User: How does a small helical binder hold a surface where a patch of hydrophobic side chains is ringed by lysines and glutamates? The target is a putative beta-lactamase-inhibitor-like PepSY-like domain-containing protein from Methylococcaceae, and the minibinder has 63 residues.

Target sequence: MKTHPMTLAVLAFAHFSGLAAASEEKELSAKQVPRAVHEAFQKAYPAAKETKYSERTTDGKIVYEVEFEDRGRKLEAIYAAEGTLMETEEEIKPTELPEPVVSAIKKAHPGATVKEAEKVFNPKGTVSGYEVELADGKKRLELKLDANGTIVKTETDTDGED

Starting binder: MSERVKFMEEEDLNQLYFFLLVYLDRKKGMDNATDEQIDEFIDSLSEEEFEEIMRMFEEREAQ

Computed backbone of the complex, before any changes:
Amino acid sequence: MKTHPMTLAVLAFAHFSGLAAASEEKELSAKQVPRAVHEAFQKAYPAAKETKYSERTTDGKIVYEVEFEDRGRKLEAIYAAEGTLMETEEEIKPTELPEPVVSAIKKAHPGATVKEAEKVFNPKGTVSGYEVELADGKKRLELKLDANGTIVKTETDTDGED
Amino acid sequence: MSERVKFMEEEDLNQLYFFLLVYLDRKKGMDNATDEQIDEFIDSLSEEEFEEIMRMFEEREAQ
Repeated sequence: MKTHPMTLAVLAFAHFSGLAAASEEKELSAKQVPRAVHEAFQKAYPAAKETKYSERTTDGKIVYEVEFEDRGRKLEAIYAAEGTLMETEEEIKPTELPEPVVSAIKKAHPGATVKEAEKVFNPKGTVSGYEVELADGKKRLELKLDANGTIVKTETDTDGED
Repeated sequence: MSERVKFMEEEDLNQLYFFLLVYLDRKKGMDNATDEQIDEFIDSLSEEEFEEIMRMFEEREAQ
């Protein structure tokens, strides 16, 4: 079953929504977020709307994820506990993917379609890559691609039915 | 976005538009179709053609 509000909220911000990543993410209230993260976020995005907070453990460290809308864009900023920006992600339409990314997907997974796509920015605000969630029959895959469209990581999700 | 597919959920629209991107490249020689070009393609279809395209899309998923 696909419901627009639930699917969008989960998938848009799941990032590595493979088996392990989904179990580690925890939604937070604003007061559970470190002050340094609040300060960095408010400085960078003073007009943000629809702000949601979560935490995730990566390599033994807690990172803080801030989902928001800014001027019609659906964004996620990822911070270390001390407020250092680690990356920013923007939800884009699959047709906004660069041709090299589309070509890489078609070559590696010829029958797949894109359910969700994100543009990834490094802390300097330069595009560092793309993340896509694919449907290929009943299989669900997540790809990370670099800025040139090279696939650098593939995760297969087998728990969609189970 | 074409009004003919506006009823669809966002993830289904994403999958449809990616399917059409590949279809237009392979069948019509339209490389790297934009959202606007895909919207124009959908809007140009007869009712019969639209049903056929949607059938092709849905058969891909029923695998």

Expert: It has to cover the patch while accommodating the charges around it. The structures and binding effects here are all computed estimates, untested by experiment.

The binder's first helix lays F18 against target P94, V102, I105, T113 and V114, while acidic binder residues pair with target K74, K93, K106 and K115. Every mutation is in the binder, and each mutant is compared with the baseline, meaning the best design so far.

User: In the third helix, R60 grazes target G111 and T113. What verdict would you give R60->E?

Expert: Unfavourable; predicted binding drops sharply, and the mutant has no reliable placement on the target. The charge is reversed, but such light contacts don't explain so large a loss.

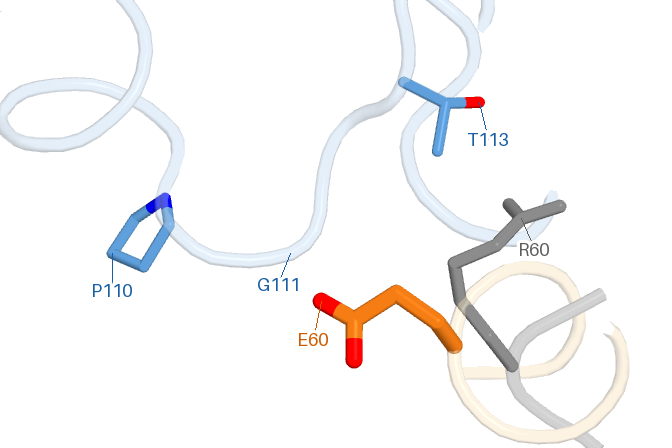
R60->E near target P110, G111 and T113, with the old side chain gray, the new one orange and target residues blue. In every panel, a dashed line is a polar contact in that particular model; some don't hold up in repeat predictions, and the text doesn't count them.

User: D25, in the first helix, forms a salt bridge with target K106, while E61, in the third, has no steady partner. True or false: D25->K with E61->L weakens binding.

Expert: True, predicted binding is much weaker, with no clear pose. Lysine may repel target K106, though the two mutations' effects can't be separated.

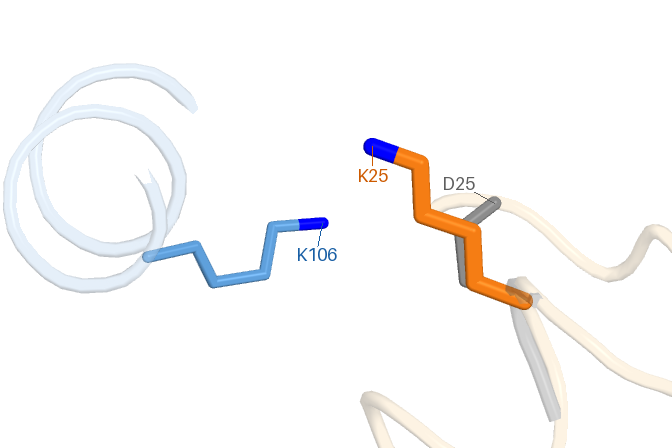
D25->K beside target K106, overlaid on the baseline pose.

User: Is R60->M with E61->D, at those two loosely engaged positions, predicted to bind more strongly?

Expert: No, it appears to bind far more weakly, and its placement is uncertain. It removes a positive charge and shortens an acid, but the contacts offer no explanation.

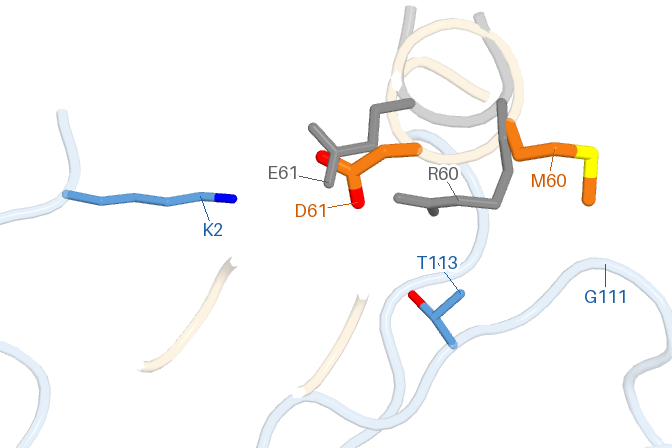
R60->M and E61->D near target G111 and T113, overlaid on the baseline pose.

User: Loop residue E9 hydrogen-bonds to target H4, and F19, in the first helix, brushes target T113. Would swapping in E9->Q and F19->Q be an upgrade?

Expert: No, a large predicted downgrade, without a dependable pose. Losing either the charge or the aromatic ring could be responsible.

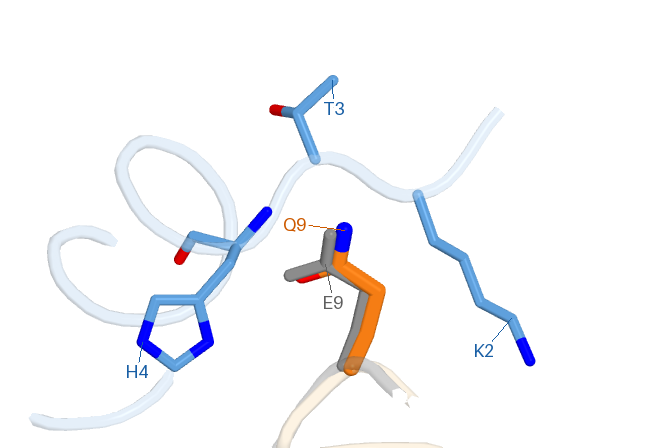
E9->Q near target K2, T3 and H4, overlaid on the baseline pose.

User: D12, in the first helix, has no steady contact. D35, in the second, pairs with target K93 and hydrogen-bonds to target T95. True or false: D12->Y with D35->P strengthens binding.

Expert: False; modelled binding gets much weaker, and no convincing complex forms. Proline cannot make those polar contacts and may disturb the helix, although tyrosine could also contribute.

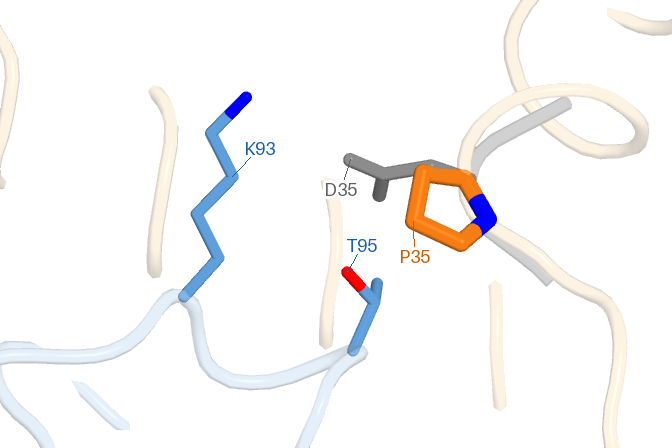
D35->P beside target K93 and T95.

User: In the first helix, E10 pairs with target K74. Q15 hydrogen-bonds to target T113, rests against target K115, and shares a backbone hydrogen bond with target V114. What would you expect from E10->N with Q15->Y?

Expert: Expect much weaker binding, with the pose unresolved. Asparagine gives up the charge, and tyrosine may crowd the spot where the backbones meet.

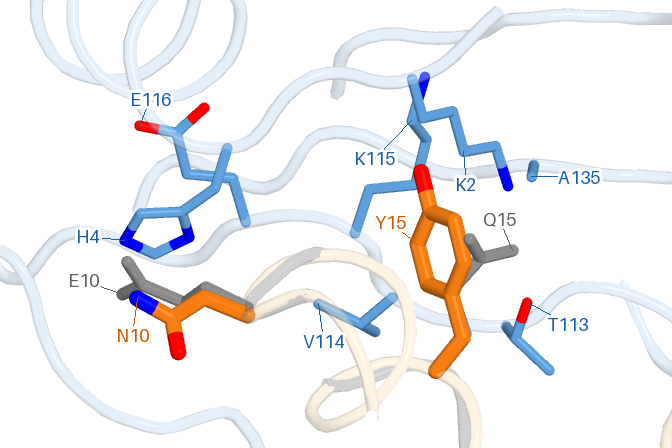
Q15->Y and E10->N with target residues including T113, V114 and K115, overlaid on the baseline pose.

User: N14, in the first helix, lies against target P94 and K115 and hydrogen-bonds to the latter's backbone. What is your verdict on N14->Q, plus E61->Q at that unengaged position?

Expert: Strongly unfavourable in the prediction, with no settled placement. An extra methylene might push the amide past its backbone partner, but N14->Q isn't isolated here.

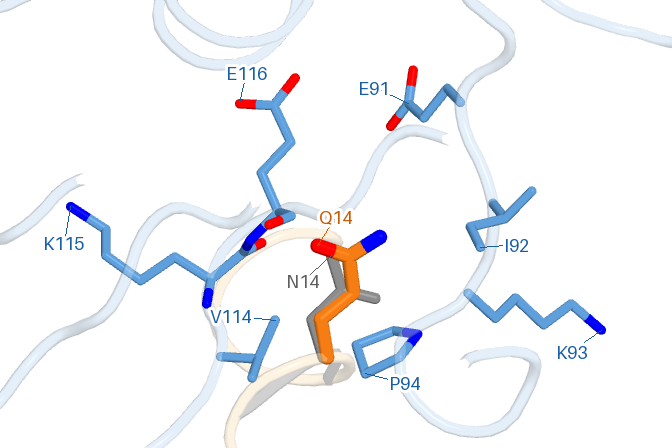
N14->Q near target P94 and K115, overlaid on the baseline pose.

User: E11, in the first helix, pairs with target K115 but sits near target E116 and E133, and E9 bonds to target H4. True or false: E9->Y with E11->M weakens binding.

Expert: True, computed binding falls steeply and the pose becomes uncertain. Any relief from repulsion seems outweighed, perhaps by the loss of the polar contacts.

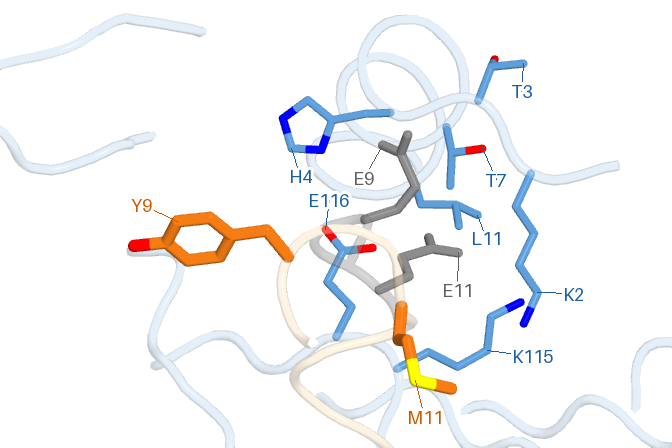
E9->Y and E11->M near target H4, K115 and E116, overlaid on the baseline pose.

User: Besides pairing with target K74, E10 lies near the like charge of target E91. Is E10->L alone predicted to bind more strongly?

Expert: No, it appears far weaker, with no trustworthy pose. The salt bridge is probably worth more than the repulsion costs, and leucine is a poor match for such charged surroundings.

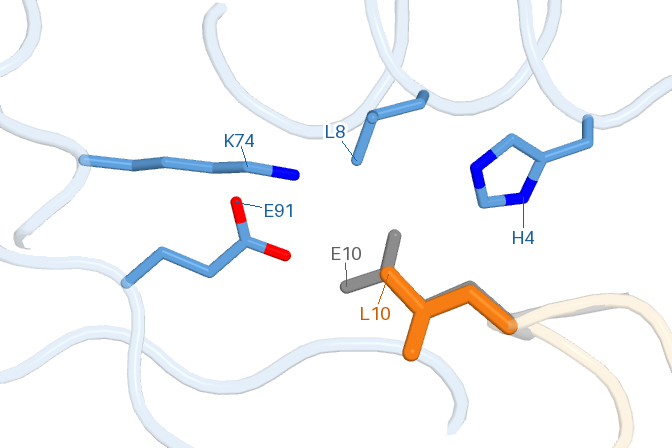
E10->L near target K74 and E91, overlaid on the baseline pose.

User: Suppose Q15->A goes in, removing the side chain that hydrogen-bonds to target T113. Would that be an upgrade?

Expert: Yes, a predicted upgrade, and this mutant becomes the baseline. A15 keeps the backbone bond to target V114 and still touches target K115. Nearby, binder E11 trades its salt bridge with target K115 for one with target R140, binder D12 takes over the lysine, and binder E61 hydrogen-bonds to target T113. A small, helix-friendly side chain plausibly lets the helix settle better against the target strand.

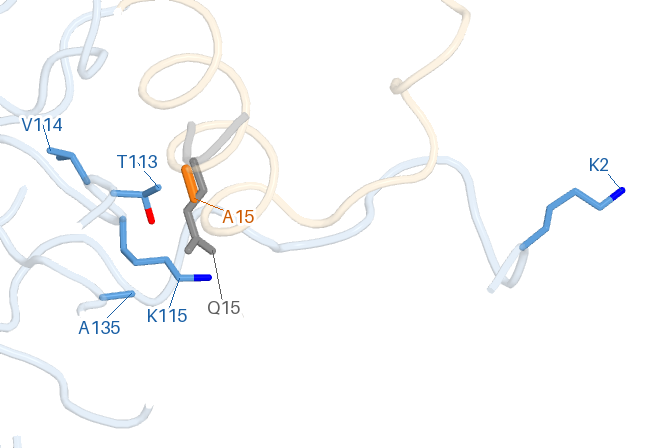
Q15->A beside target T113, V114 and K115.

User: Loop residue D31 sits near the like charge of target E99, and D35 engages target K93 and T95. True or false: D31->T with D35->E strengthens binding.

Expert: True, predicted binding improves, and both join A15 in the baseline. T31 only skims target E99, while E35 lies along target K93 and keeps the salt bridge, giving up the contacts with target T95. Less repulsion, a longer reach to the lysine, or both could account for the gain.

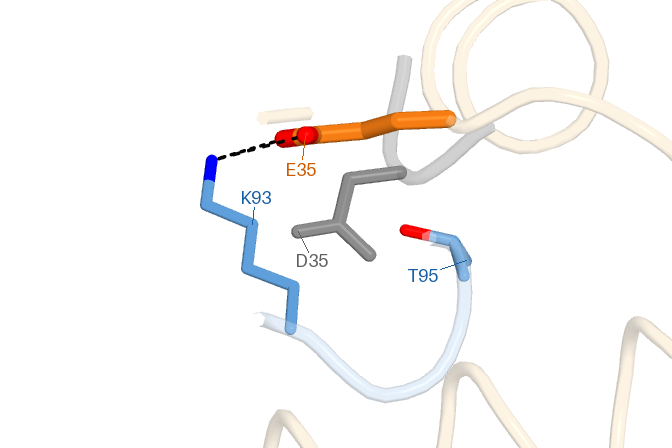
D35->E beside target K93 and T95.

User: E11 now pairs with target R140, and V22, further along the first helix, rests on target K106. What would you expect from E11->Q with V22->Y?

Expert: Expect much weaker binding. Q11 still touches target K115 but has no salt bridge, Y22 hardly reaches target K106, and binder L21 leaves target V102. A new hydrogen bond from binder N32 to target E99 apparently cannot offset the lost charge pair and looser packing.

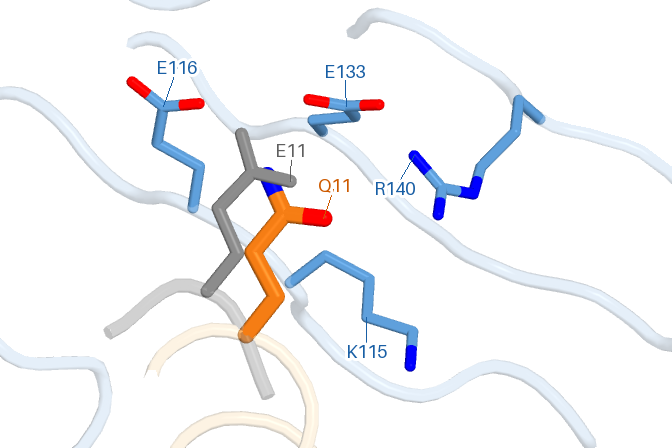
E11->Q among target K115, E116, E133 and R140.

User: A15 touches target K115 and bonds to the backbone of target V114. What verdict would you give A15->Y?

Expert: Unfavourable; modelled binding falls a long way, with no well-defined complex. Since alanine fares better than glutamine and tyrosine far worse than alanine, space here is probably tight.

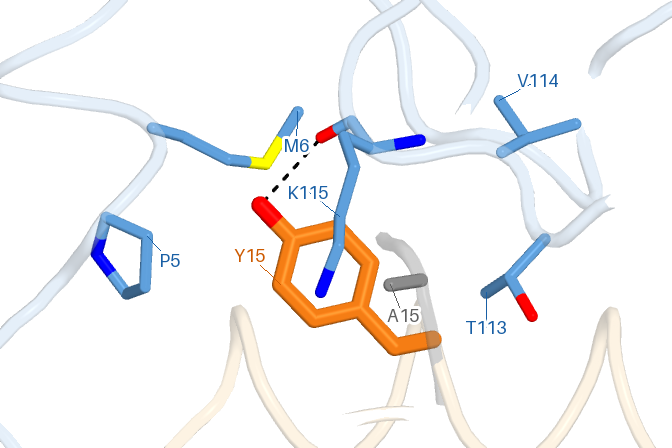
A15->Y near target T113, V114 and K115.

User: In this baseline, R60 lightly touches target P110 and G111. True or false: R60->Q weakens binding.

Expert: False; predicted binding barely shifts, so the baseline keeps R60. Q60 sits against target G111 and hydrogen-bonds to its backbone. A bond at the rim may gain little because it replaces bonds to water.

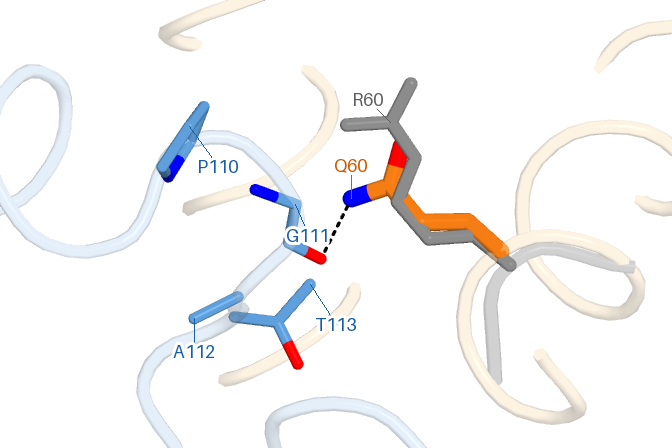
R60->Q beside target P110, G111, A112 and T113.

User: E35 lies along target K93 and pairs with its charge. Is E35->M predicted to bind more strongly?

Expert: No, it appears to bind far more weakly. Methionine keeps the packing against target K93 but loses the salt bridge, which suggests that the charge is what matters here.

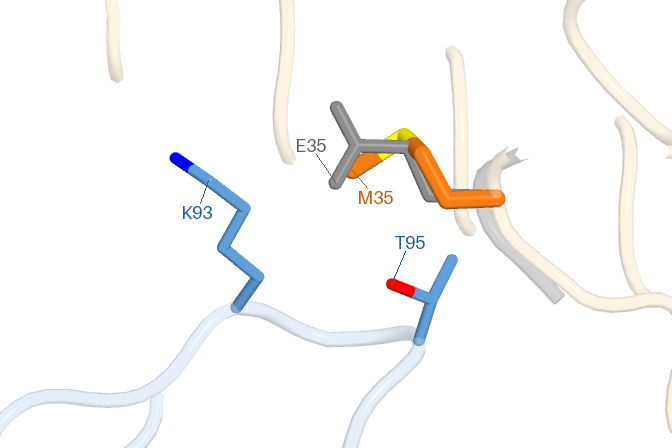
E35->M beside target K93 and T95.

User: I38, in the second helix, grazes target T95. E61 now hydrogen-bonds to target T113 and pairs with target K115. Would I38->L with E61->L be an upgrade?

Expert: No, a large computed downgrade. L38 still grazes target T95, while L61 only brushes target T113 and G137. Binder R60 gains packing on target G111, but binder A15 and L21 lose theirs on target K115 and V102, respectively. Losing E61's polar contacts is the likelier cause, though neither mutation is isolated.

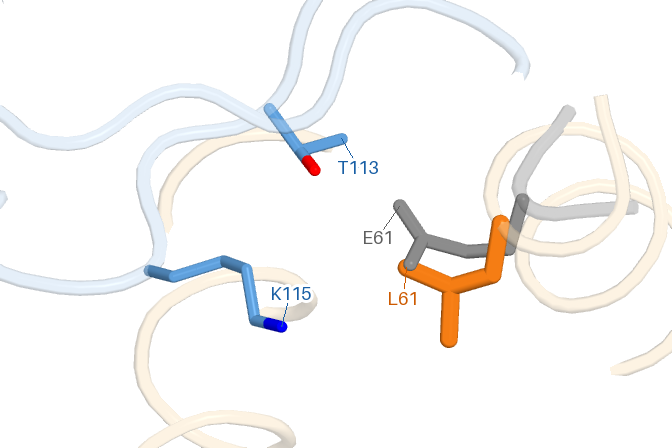
E61->L beside target T113 and K115.

User: A15 sits against the target strand, and F18 covers the hydrophobic patch. True or false: A15->F with F18->L strengthens binding.

Expert: False; predicted binding gets far weaker, with no credible pose. The pair may add bulk where there is little room and remove it where it is useful.

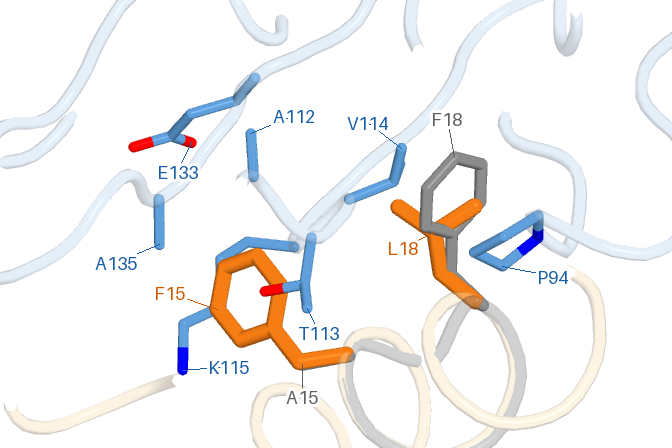
F18->L and A15->F near target P94, T113, V114 and K115, overlaid on the baseline pose.

User: What would you expect from F18->L alone, given the ring's contacts with target P94, V102, I105, T113 and V114?

Expert: Expect much weaker binding, again without a reliable placement. Leucine is hydrophobic too, but probably too small to span the surface that the flat ring covers.

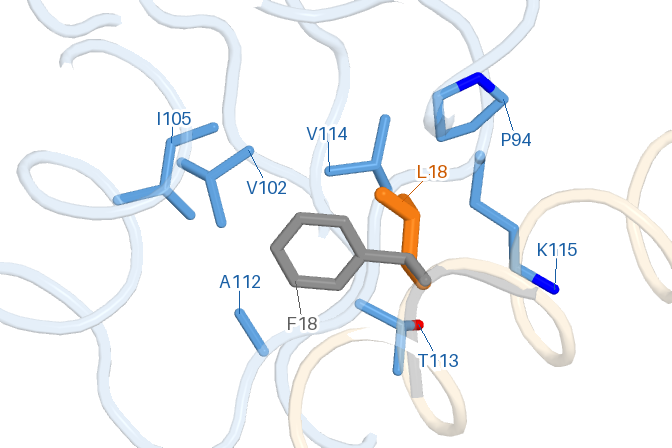
F18->L near target P94, V102, I105 and V114, overlaid on the baseline pose.

User: R26, in the first helix, has no steady target contact, and R60 skims target P110 and G111. What is your verdict on R26->D with R60->Q?

Expert: Favourable; predicted binding goes up, and both mutations are kept. D26 joins binder D25 in pairing with target K106, and Q60 again bonds to the backbone of target G111. Since R60->Q alone is about neutral on the same baseline, the gain probably comes from R26->D, which puts an acid in place of a positive charge near the lysine.

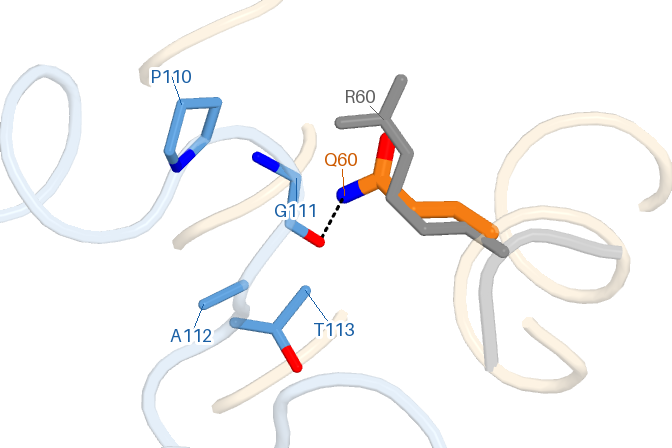
R60->Q beside target P110, G111, A112 and T113.

User: Which design is best overall?

Expert: That mutant, which carries Q15->A, R26->D, D31->T, D35->E and R60->Q and is predicted to bind far better than the starting binder.

Final sequence: MSERVKFMEEEDLNALYFFLLVYLDDKKGMTNATEEQIDEFIDSLSEEEFEEIMRMFEEQEAQ

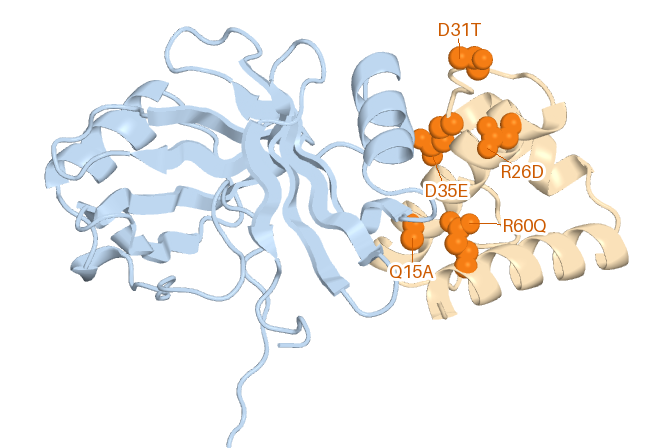
The final complex, with the target pale blue, the binder pale orange and side chains that differ from the start as orange spheres.

User: So what does this target want from a binder?

Expert: The predictions favour a closely fitted helix with phenylalanine at binder position 18, covering target P94, V102, I105 and V114, and a small residue at 15, where the backbones hydrogen-bond. Binder N14 adds a bond to the target backbone, and binder Y17, L21 and V22 extend the packing, though their individual worth isn't established.

Around that centre, they favour acids facing the target's positive charges. Binder E10 meets target K74, E11 meets target R140, D12 and E61 meet target K115, D25 and D26 meet target K106, and E35 meets target K93. The evidence is most direct at binder positions 10 and 35, followed by 26. A neutral residue at 31 may help beside target E99, and 60 accepts arginine or glutamine.

They argue against aromatic bulk at binder position 15, leucine at 18, and hydrophobic replacements for the acids at 10 and 35. They also argue against adding acids indiscriminately: glutamate at 60 is predicted to be very costly, so negative charge is best placed where a target lysine or arginine can meet it.